The target is the copper chaperone CopZ from Sporomusa: MGPRYMIDNSKINFTLTVEGMTCEHCKNTVESKIIALYGVDSAVADLATKTLKVDFDPNCITLRDIMAAISEEGYSADL

The starting binder is a nanobody of 118 residues: QVQLVETGGGLVQAGGSLRLSCATSGFTYGIYLMGWYRQAPGKERELVASISDYGRAIYADSVKGRFTISRDNAKNTISLEMNSLKPDDTAVYYCNIGDLFNGYYYNWGQGTQVTVSS

Backbone model:
Amino acid sequence: MGPRYMIDNSKINFTLTVEGMTCEHCKNTVESKIIALYGVDSAVADLATKTLKVDFDPNCITLRDIMAAISEEGYSADL
Amino acid sequence: QVQLVETGGGLVQAGGSLRLSCATSGFTYGIYLMGWYRQAPGKERELVASISDYGRAIYADSVKGRFTISRDNAKNTISLEMNSLKPDDTAVYYCNIGDLFNGYYYNWGQGTQVTVSS
Repeated sequence: MGPRYMIDNSKINFTLTVEGMTCEHCKNTVESKIIALYGVDSAVADLATKTLKVDFDPNCITLRDIMAAISEEGYSADL
Repeated sequence: QVQLVETGGGLVQAGGSLRLSCATSGFTYGIYLMGWYRQAPGKERELVASISDYGRAIYADSVKGRFTISRDNAKNTISLEMNSLKPDDTAVYYCNIGDLFNGYYYNWGQGTQVTVSS
């Protein structure tokens, strides 16, 4: 059992680049998938910038997990 | 796996300065969030300052304008410059690092004691 990460105690706001979001349906699919993950408080995609802004609890979920979930929907996430 | 060693604490009079240093054994691949925390006797550990690979440095309101966090990648160190110290700054100071991409979290070290006399 590893030690807990304690920086800020709440959540991290991070922005990912997401390739393949070309329409509102794409945006909604990505947002819905990511907001449903345990440890994610918000997920807001922007079609113009091809980004996803995620607020998440690093004690519950990692960026690797979030990126894997995006890949499951058929999109490509980059840091 | 990354080892953290805090140094630079000591006894200083109010209005004085100290520079804390956190030496690491090196960084692996990851997206890091790094911070300094402090804990006074009988109180919870609180965030003092943080710096990251992806954003601006963040400071607790109680230290804004007095403390500066910095990172030196060549030396694998994270530093906290503390100016205009007050007795209320008395605490054990800890550094911590988290890898947000891989989810690796580090054990808290022993910390370094800072005591500010009036």

Residues are numbered sequentially along each chain, not by an antibody scheme. All structures and outcomes here are computed rather than measured.

The site is largely hydrophobic, combining target strand residues Ile12 and Phe14, a helix bearing Leu63, Arg64 and Met67, and the terminal Leu79. Target loops add Pro3, Tyr5, Ile7 and Pro58. The nanobody engages this surface with its three binding loops, CDR1, CDR2 and CDR3, and part of its framework. Each candidate is made from, and compared with, the parent sequence, meaning the best design so far.

## Candidate 1: position 98

Proline goes in place of Gly98, a CDR3 residue that grazes target Tyr5. The substitution appears to impair predicted binding and is dropped. No reliable complex emerges. Proline's ring may forbid a backbone conformation that glycine allows.

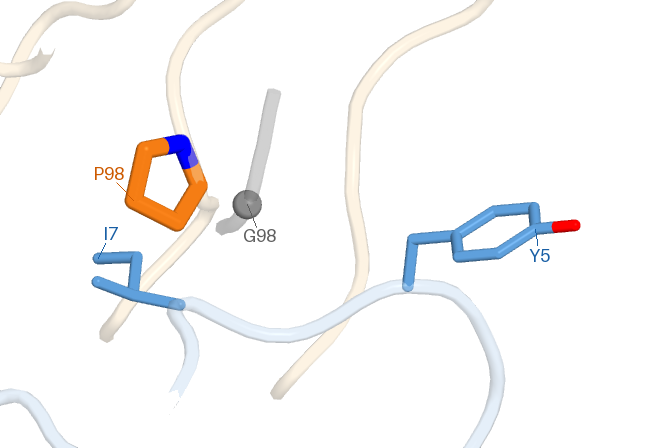
Proline (orange) in place of Gly98 (gray), with target Tyr5 and Ile7 (blue). Here and below, any dashes link polar atoms that lie close in one sampled model; the text counts only contacts that most of the models share.

## Candidate 2: position 54

Aspartate goes in place of Tyr54, which rests against target Ile12 and Phe14 from CDR2. In a word, the prediction is worse, and tyrosine stays. The binder's placement becomes uncertain, plausibly because a carboxylate is costly to strip of water beside two hydrophobic side chains.

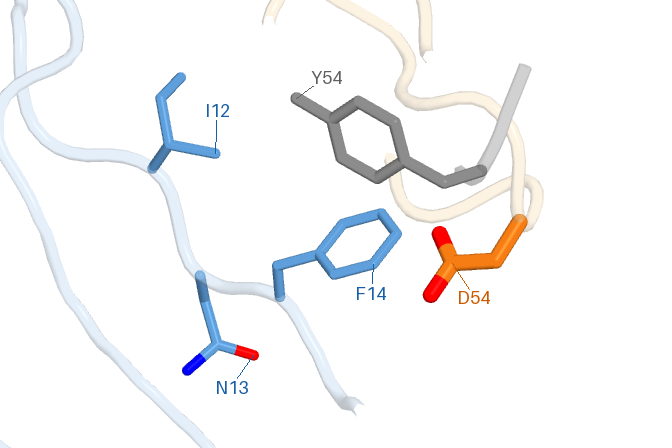
Aspartate in place of Tyr54, with target Ile12, Asn13 and Phe14.

## Candidate 3: position 50

Tryptophan goes in place of Ser50, a CDR2 residue without consistent target contact. Relative to the parent sequence, this makes a poorer predicted binder, which is set aside. The modelled complex is unreliable; there may be too little room for an indole ring.

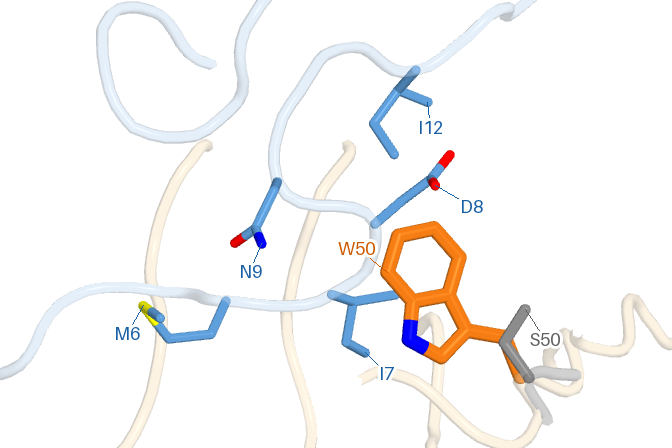
Tryptophan in place of Ser50, overlaid on the parent complex, with target Met6, Ile7 and Ile12.

## Candidate 4: position 29

Histidine goes in place of Tyr29 in CDR1, which has no regular partner on the target. The variant is expected to bind less tightly, so tyrosine remains. No clear binding geometry results, and the contacts do not explain the loss.

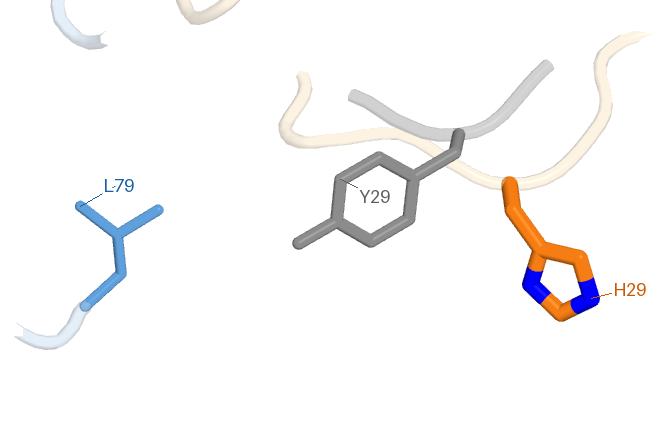
Histidine in place of Tyr29, with target Leu79.

## Candidate 5: position 96

Tryptophan goes in place of Asn96, which brushes target Tyr5 and Met6 from the base of CDR3. This appears to weaken predicted binding and is not kept. The binder finds no convincing position, perhaps because the large ring crowds the loop or the facing target segment.

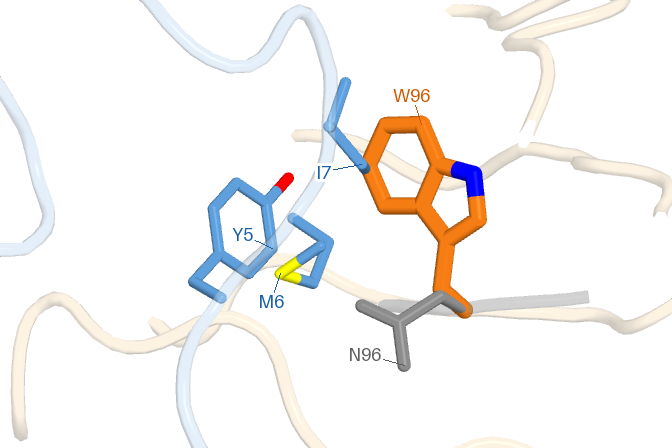
Tryptophan in place of Asn96, overlaid on the parent complex, with target Tyr5, Met6 and Ile7.

## Candidate 6: position 103

Glutamate goes in place of Gly103, a CDR3 residue in light contact with target Thr62. In short, the prediction is far worse, and glycine stays. No dependable complex is obtained. The loop may need glycine's flexibility, or lack space for a charged side chain.

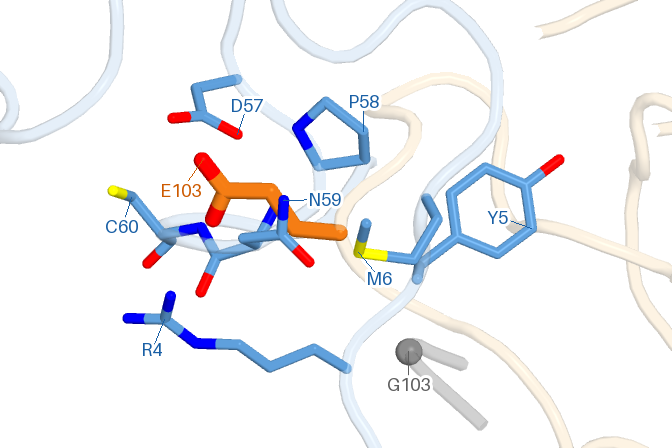
Glutamate in place of Gly103, overlaid on the parent complex, with target Tyr5, Asp57, Pro58 and Asn59.

## Candidate 7: position 31

Methionine goes in place of Ile31, which nestles against target Phe14, Leu63 and Leu79 from CDR1. Relative to the parent sequence, this makes a much poorer predicted binder and is discarded. The binding geometry becomes uncertain. Both residues are hydrophobic, so methionine's greater length is a likelier cause than polarity.

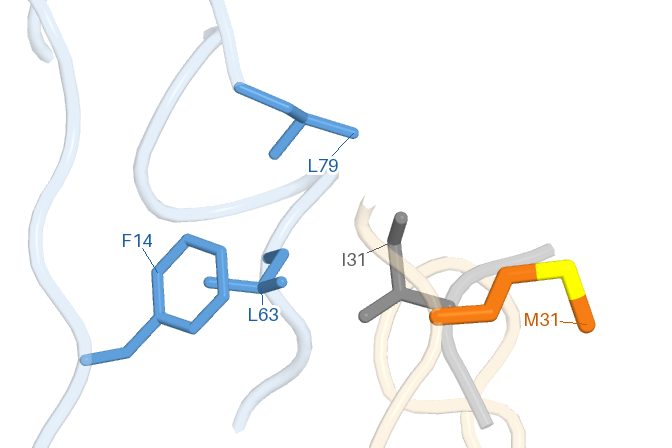
Methionine in place of Ile31, with target Phe14, Leu63 and Leu79.

## Candidate 8: position 107

Leucine goes in place of Asn107, which lies against target Pro3 at the end of CDR3. The variant is expected to bind less tightly, and asparagine is retained. No trustworthy arrangement emerges. Leucine might seem a natural partner for proline, but the amide may help shape the loop.

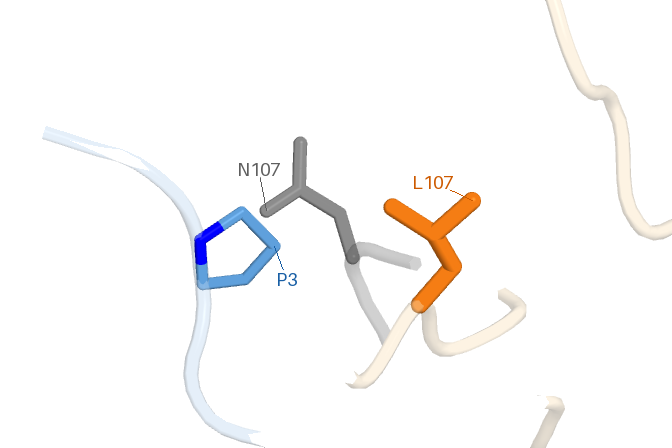
Leucine in place of Asn107, overlaid on the parent complex, with target Pro3.

## Candidate 9: position 106

Serine goes in place of Tyr106, a CDR3 residue with no persistent target contact. The substitution appears to impair modelled binding and is dropped. The complex is poorly defined, and no direct contact accounts for this. The aromatic ring may support CDR3 itself.

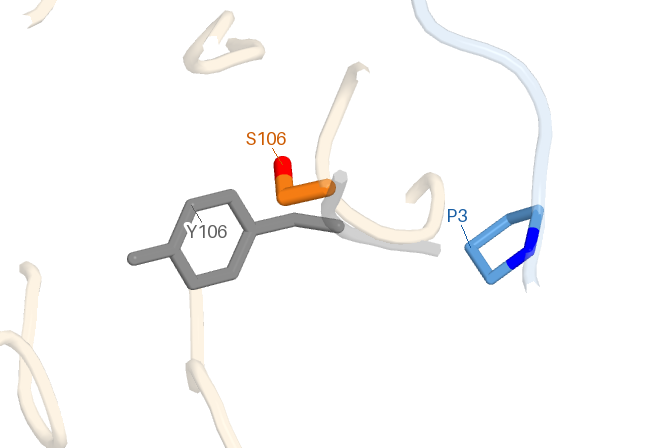
Serine in place of Tyr106, overlaid on the parent complex, with target Pro3.

## Candidate 10: position 101

Isoleucine goes in place of Phe101, a CDR3 residue that contacts target Leu63, Arg64, Met67 and Leu79 and shares a backbone hydrogen bond with Arg64. In a word, the prediction is neutral, so the parent sequence stands.

Isoleucine keeps that bond and the contacts with target Arg64 and Leu79, but loses Leu63 and Met67. Its backbone gains a hydrogen bond to target Thr62, and binder Tyr105 reaches target Pro3. The aromatic ring seems dispensable.

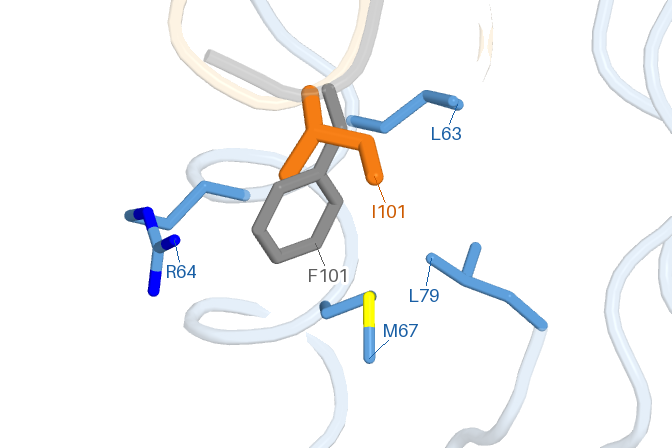
Isoleucine in place of Phe101, with target Leu63, Arg64, Met67 and Leu79.

## Candidate 11: position 100

Proline goes in place of Leu100, which lies against target Ile12 and Leu63 and is hydrogen bonded to Leu63, backbone to backbone. Relative to the parent sequence, this makes a far poorer predicted binder, and leucine stays. No credible complex remains. Proline lacks an amide hydrogen and restricts the backbone, so it probably disrupts this pairing as well as removing leucine's packing.

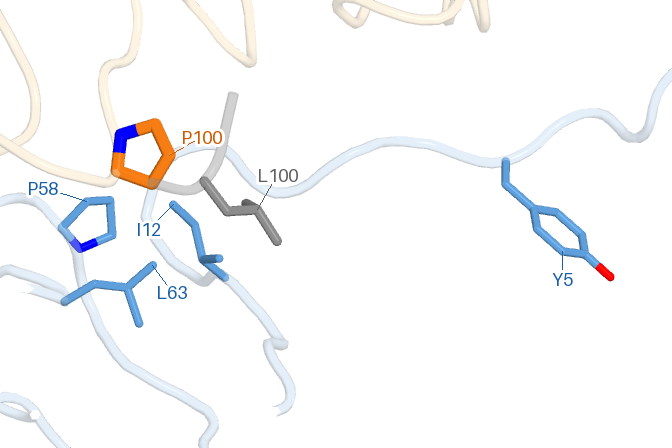
Proline in place of Leu100, with target Tyr5, Ile12, Pro58 and Leu63.

## Candidate 12: position 101

Leucine goes in place of Phe101, against target Leu63, Arg64, Met67 and Leu79. The variant is expected to bind more tightly and becomes the parent sequence.

Leucine gives up target Met67 but keeps the other three contacts and the backbone bond to Arg64. Unlike isoleucine, it still touches target Leu63, which suggests that branching one carbon farther from the backbone fits this helix better.

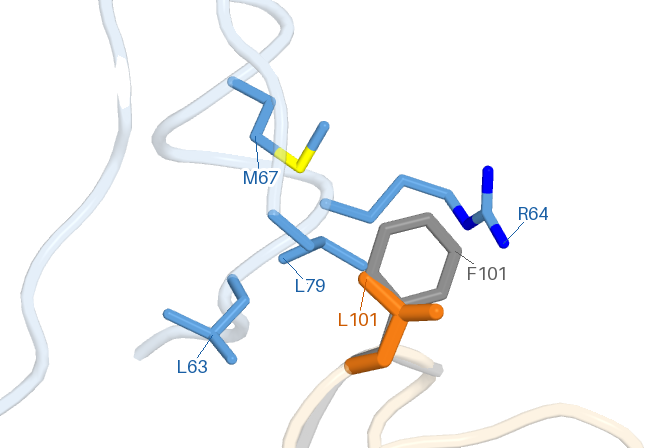
Leucine in place of Phe101, with target Leu63, Arg64, Met67 and Leu79.

## Candidate 13: position 58

Asparagine goes in place of Ile58, a CDR2 residue without consistent target contact. This appears to leave predicted binding about the same and is not adopted. Asparagine also stays clear of the target, which may explain the tolerance, although binder Tyr54 loses contact with target Ile12.

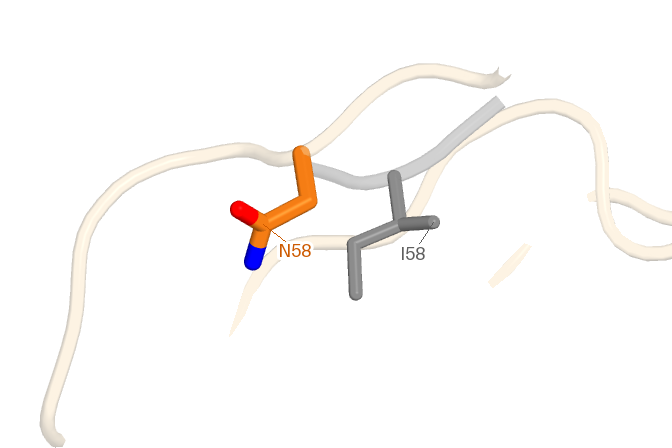
Asparagine in place of Ile58, with no target residue near enough to draw.

## Candidate 14: position 98

Arginine goes in place of Gly98, which has no regular target contact in the current parent sequence. In a word, the prediction is worse, and glycine remains.

Arginine only skims target Ser10, Pro58 and Asn59, and the binder shifts. Its Leu101 gains a backbone hydrogen bond to target Thr62, but its Tyr54 leaves target Ile12, and its Tyr105 loses both target Arg4 and a hydrogen bond to the target backbone at Pro58. Together with the proline result, this suggests a need for glycine's smallness or flexibility.

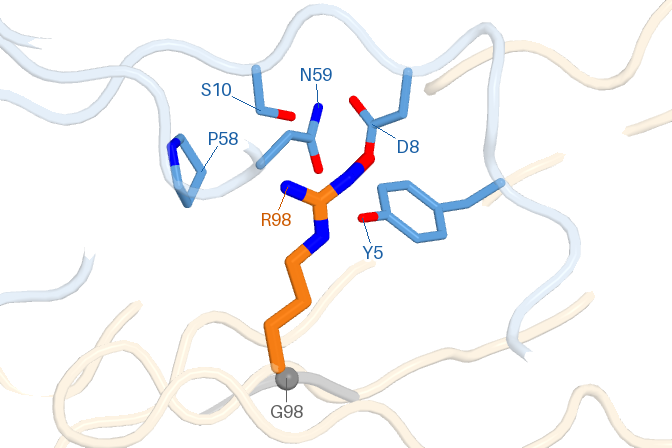
Arginine in place of Gly98, with target Tyr5, Asp8, Ser10, Pro58 and Asn59.

## Candidate 15: positions 53, 54 and 56

CDR2 receives asparagine in place of Asp53, glutamine in place of Tyr54 and serine in place of Arg56. Of the old residues, only Tyr54 steadily touches the target, at Ile12 and Phe14. Relative to the parent sequence, the trio makes a better predicted binder, and all three are carried forward.

Asn53 and Gln54 both meet target Phe14, Gln54 hydrogen bonds to the backbone of target Thr15, and Ser56 grazes target Asn13. The binder shifts, bringing its Leu33 and Ile58 onto target Ile12 and its Leu100 onto target Phe14. Binder Ile31, Leu100 and Leu101 lose target Leu63, Pro58 and Leu79, respectively. Neutral amides may suit a strand offering both a ring and a backbone partner, but no single substitution can be credited.

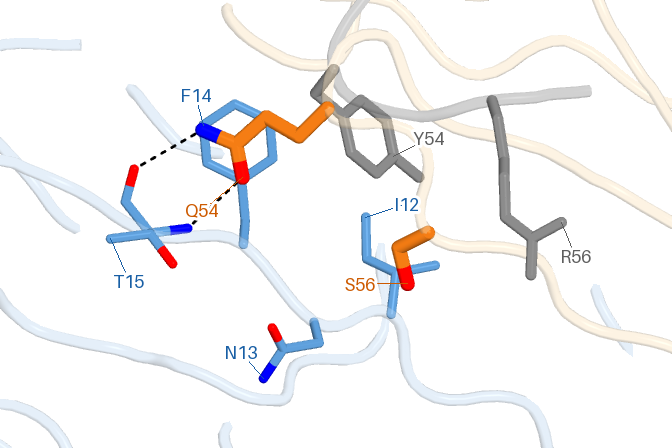
Glutamine in place of Tyr54 and serine in place of Arg56, with target Ile12, Asn13, Phe14 and Thr15.

## Candidate 16: position 31

Alanine goes in place of Ile31, which now touches target Phe14 and Leu79. The variant is expected to bind more tightly and becomes the parent sequence.

Alanine keeps both contacts. Binder Leu33 gains target Ile7, and binder Leu101 regains target Leu79 and adds a backbone hydrogen bond to Thr62, while binder Leu100 loses target Ile12. A methyl group may let the surfaces settle closer, consistent with the result for the longer methionine.

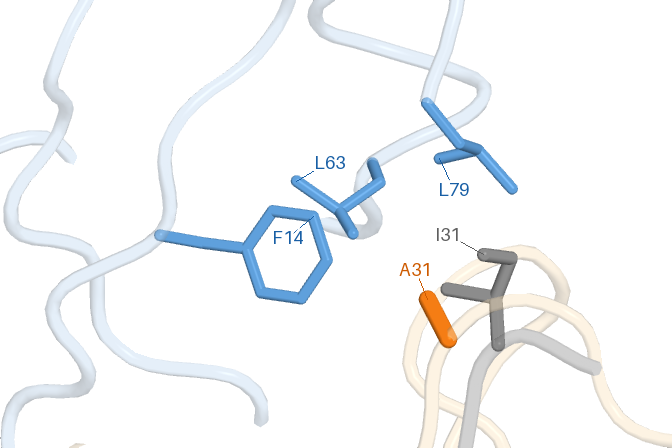
Alanine in place of Ile31, with target Phe14, Leu63 and Leu79.

## Candidate 17: position 54

Arginine goes in place of Gln54, which rests on target Phe14 and Thr15 and hydrogen bonds to the Thr15 backbone. This appears to impair predicted binding severely, so glutamine stays.

Arginine finds no lasting partner, and the binder moves. Its Leu33 and Ile58 reach target Phe14, but Ala31 loses target Phe14 and Leu79, and Leu33 loses target Ile7. With aspartate also unfavorable earlier, charge of either sign seems ill suited here.

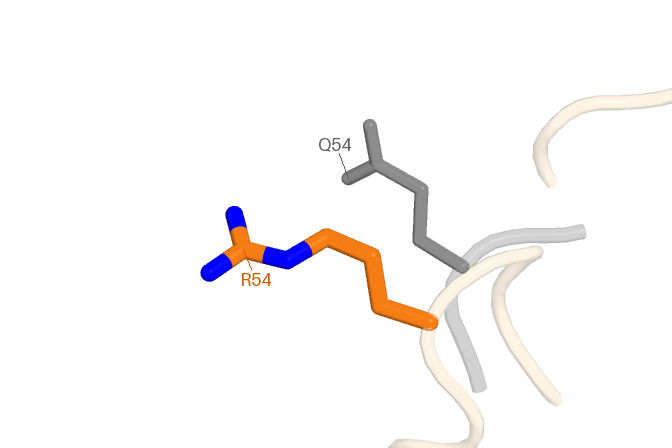
Arginine in place of Gln54, with the parent binder overlaid on the new pose and no target residue near enough to draw.

## Candidate 18: position 52

Threonine goes in place of Ser52, a CDR2 residue that brushes target Asn13. In a word, the prediction is better, and threonine is kept.

It lightly touches target Ile12, Asn13 and Phe14, while binder framework residue Trp108 gains contact with target Pro3. The added methyl may fill a small gap or steady CDR2, though such faint contacts leave the reason uncertain.

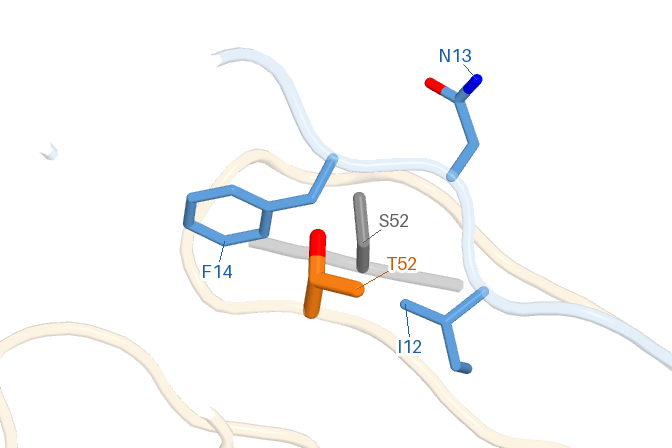
Threonine in place of Ser52, with target Ile12, Asn13 and Phe14.

## What the target asks of a binder

Candidate 18 is the best design overall, predicted to bind far better than the start: QVQLVETGGGLVQAGGSLRLSCATSGFTYGAYLMGWYRQAPGKERELVASITNQGSAIYADSVKGRFTISRDNAKNTISLEMNSLKPDDTAVYYCNIGDLLNGYYYNWGQGTQVTVSS

It carries Ala31, Thr52, Asn53, Gln54, Ser56 and Leu101, and its interface is modelled with confidence.

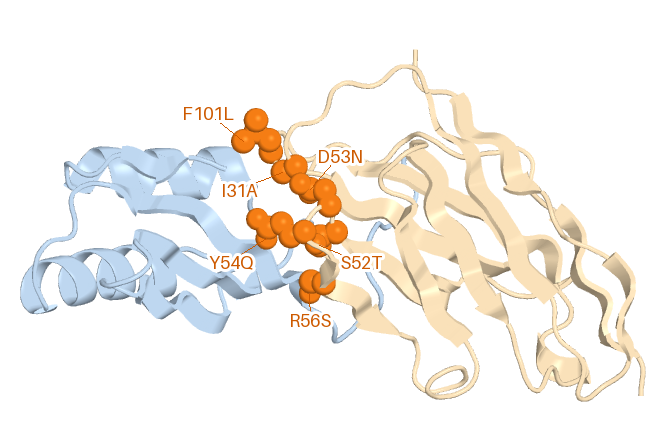
The final complex, with the target pale blue, the binder pale orange and side chains that differ from the start as orange spheres.

The predictions favor a CDR3 anchored on the target helix. Binder Leu100 and Leu101 form backbone hydrogen bonds with target Leu63 and Arg64, and between them cover target Phe14, Leu63, Arg64 and Leu79. Binder Asn102 adds a hydrogen bond to target Arg64. At position 101, leucine is preferred to phenylalanine or isoleucine.

Around target Phe14, they favor a small nonpolar residue at binder position 31, threonine at 52 and, as a group, neutral polar residues at 53, 54 and 56, with Gln54 reaching the backbone of target Thr15. Hydrophobic binder residues extend the interface, with Leu33 on target Tyr5 and Ile12, Leu47 on target Ile7 and Trp108 on target Pro3.

In the binder, the predictions disfavor charge at 54, methionine at 31, proline at 100, tryptophan at 50 or 96, and leucine at 107. They also favor keeping Gly98, Gly103, Tyr29 and Tyr106, where the substitutions tried are costly even though these residues start with little or no target contact.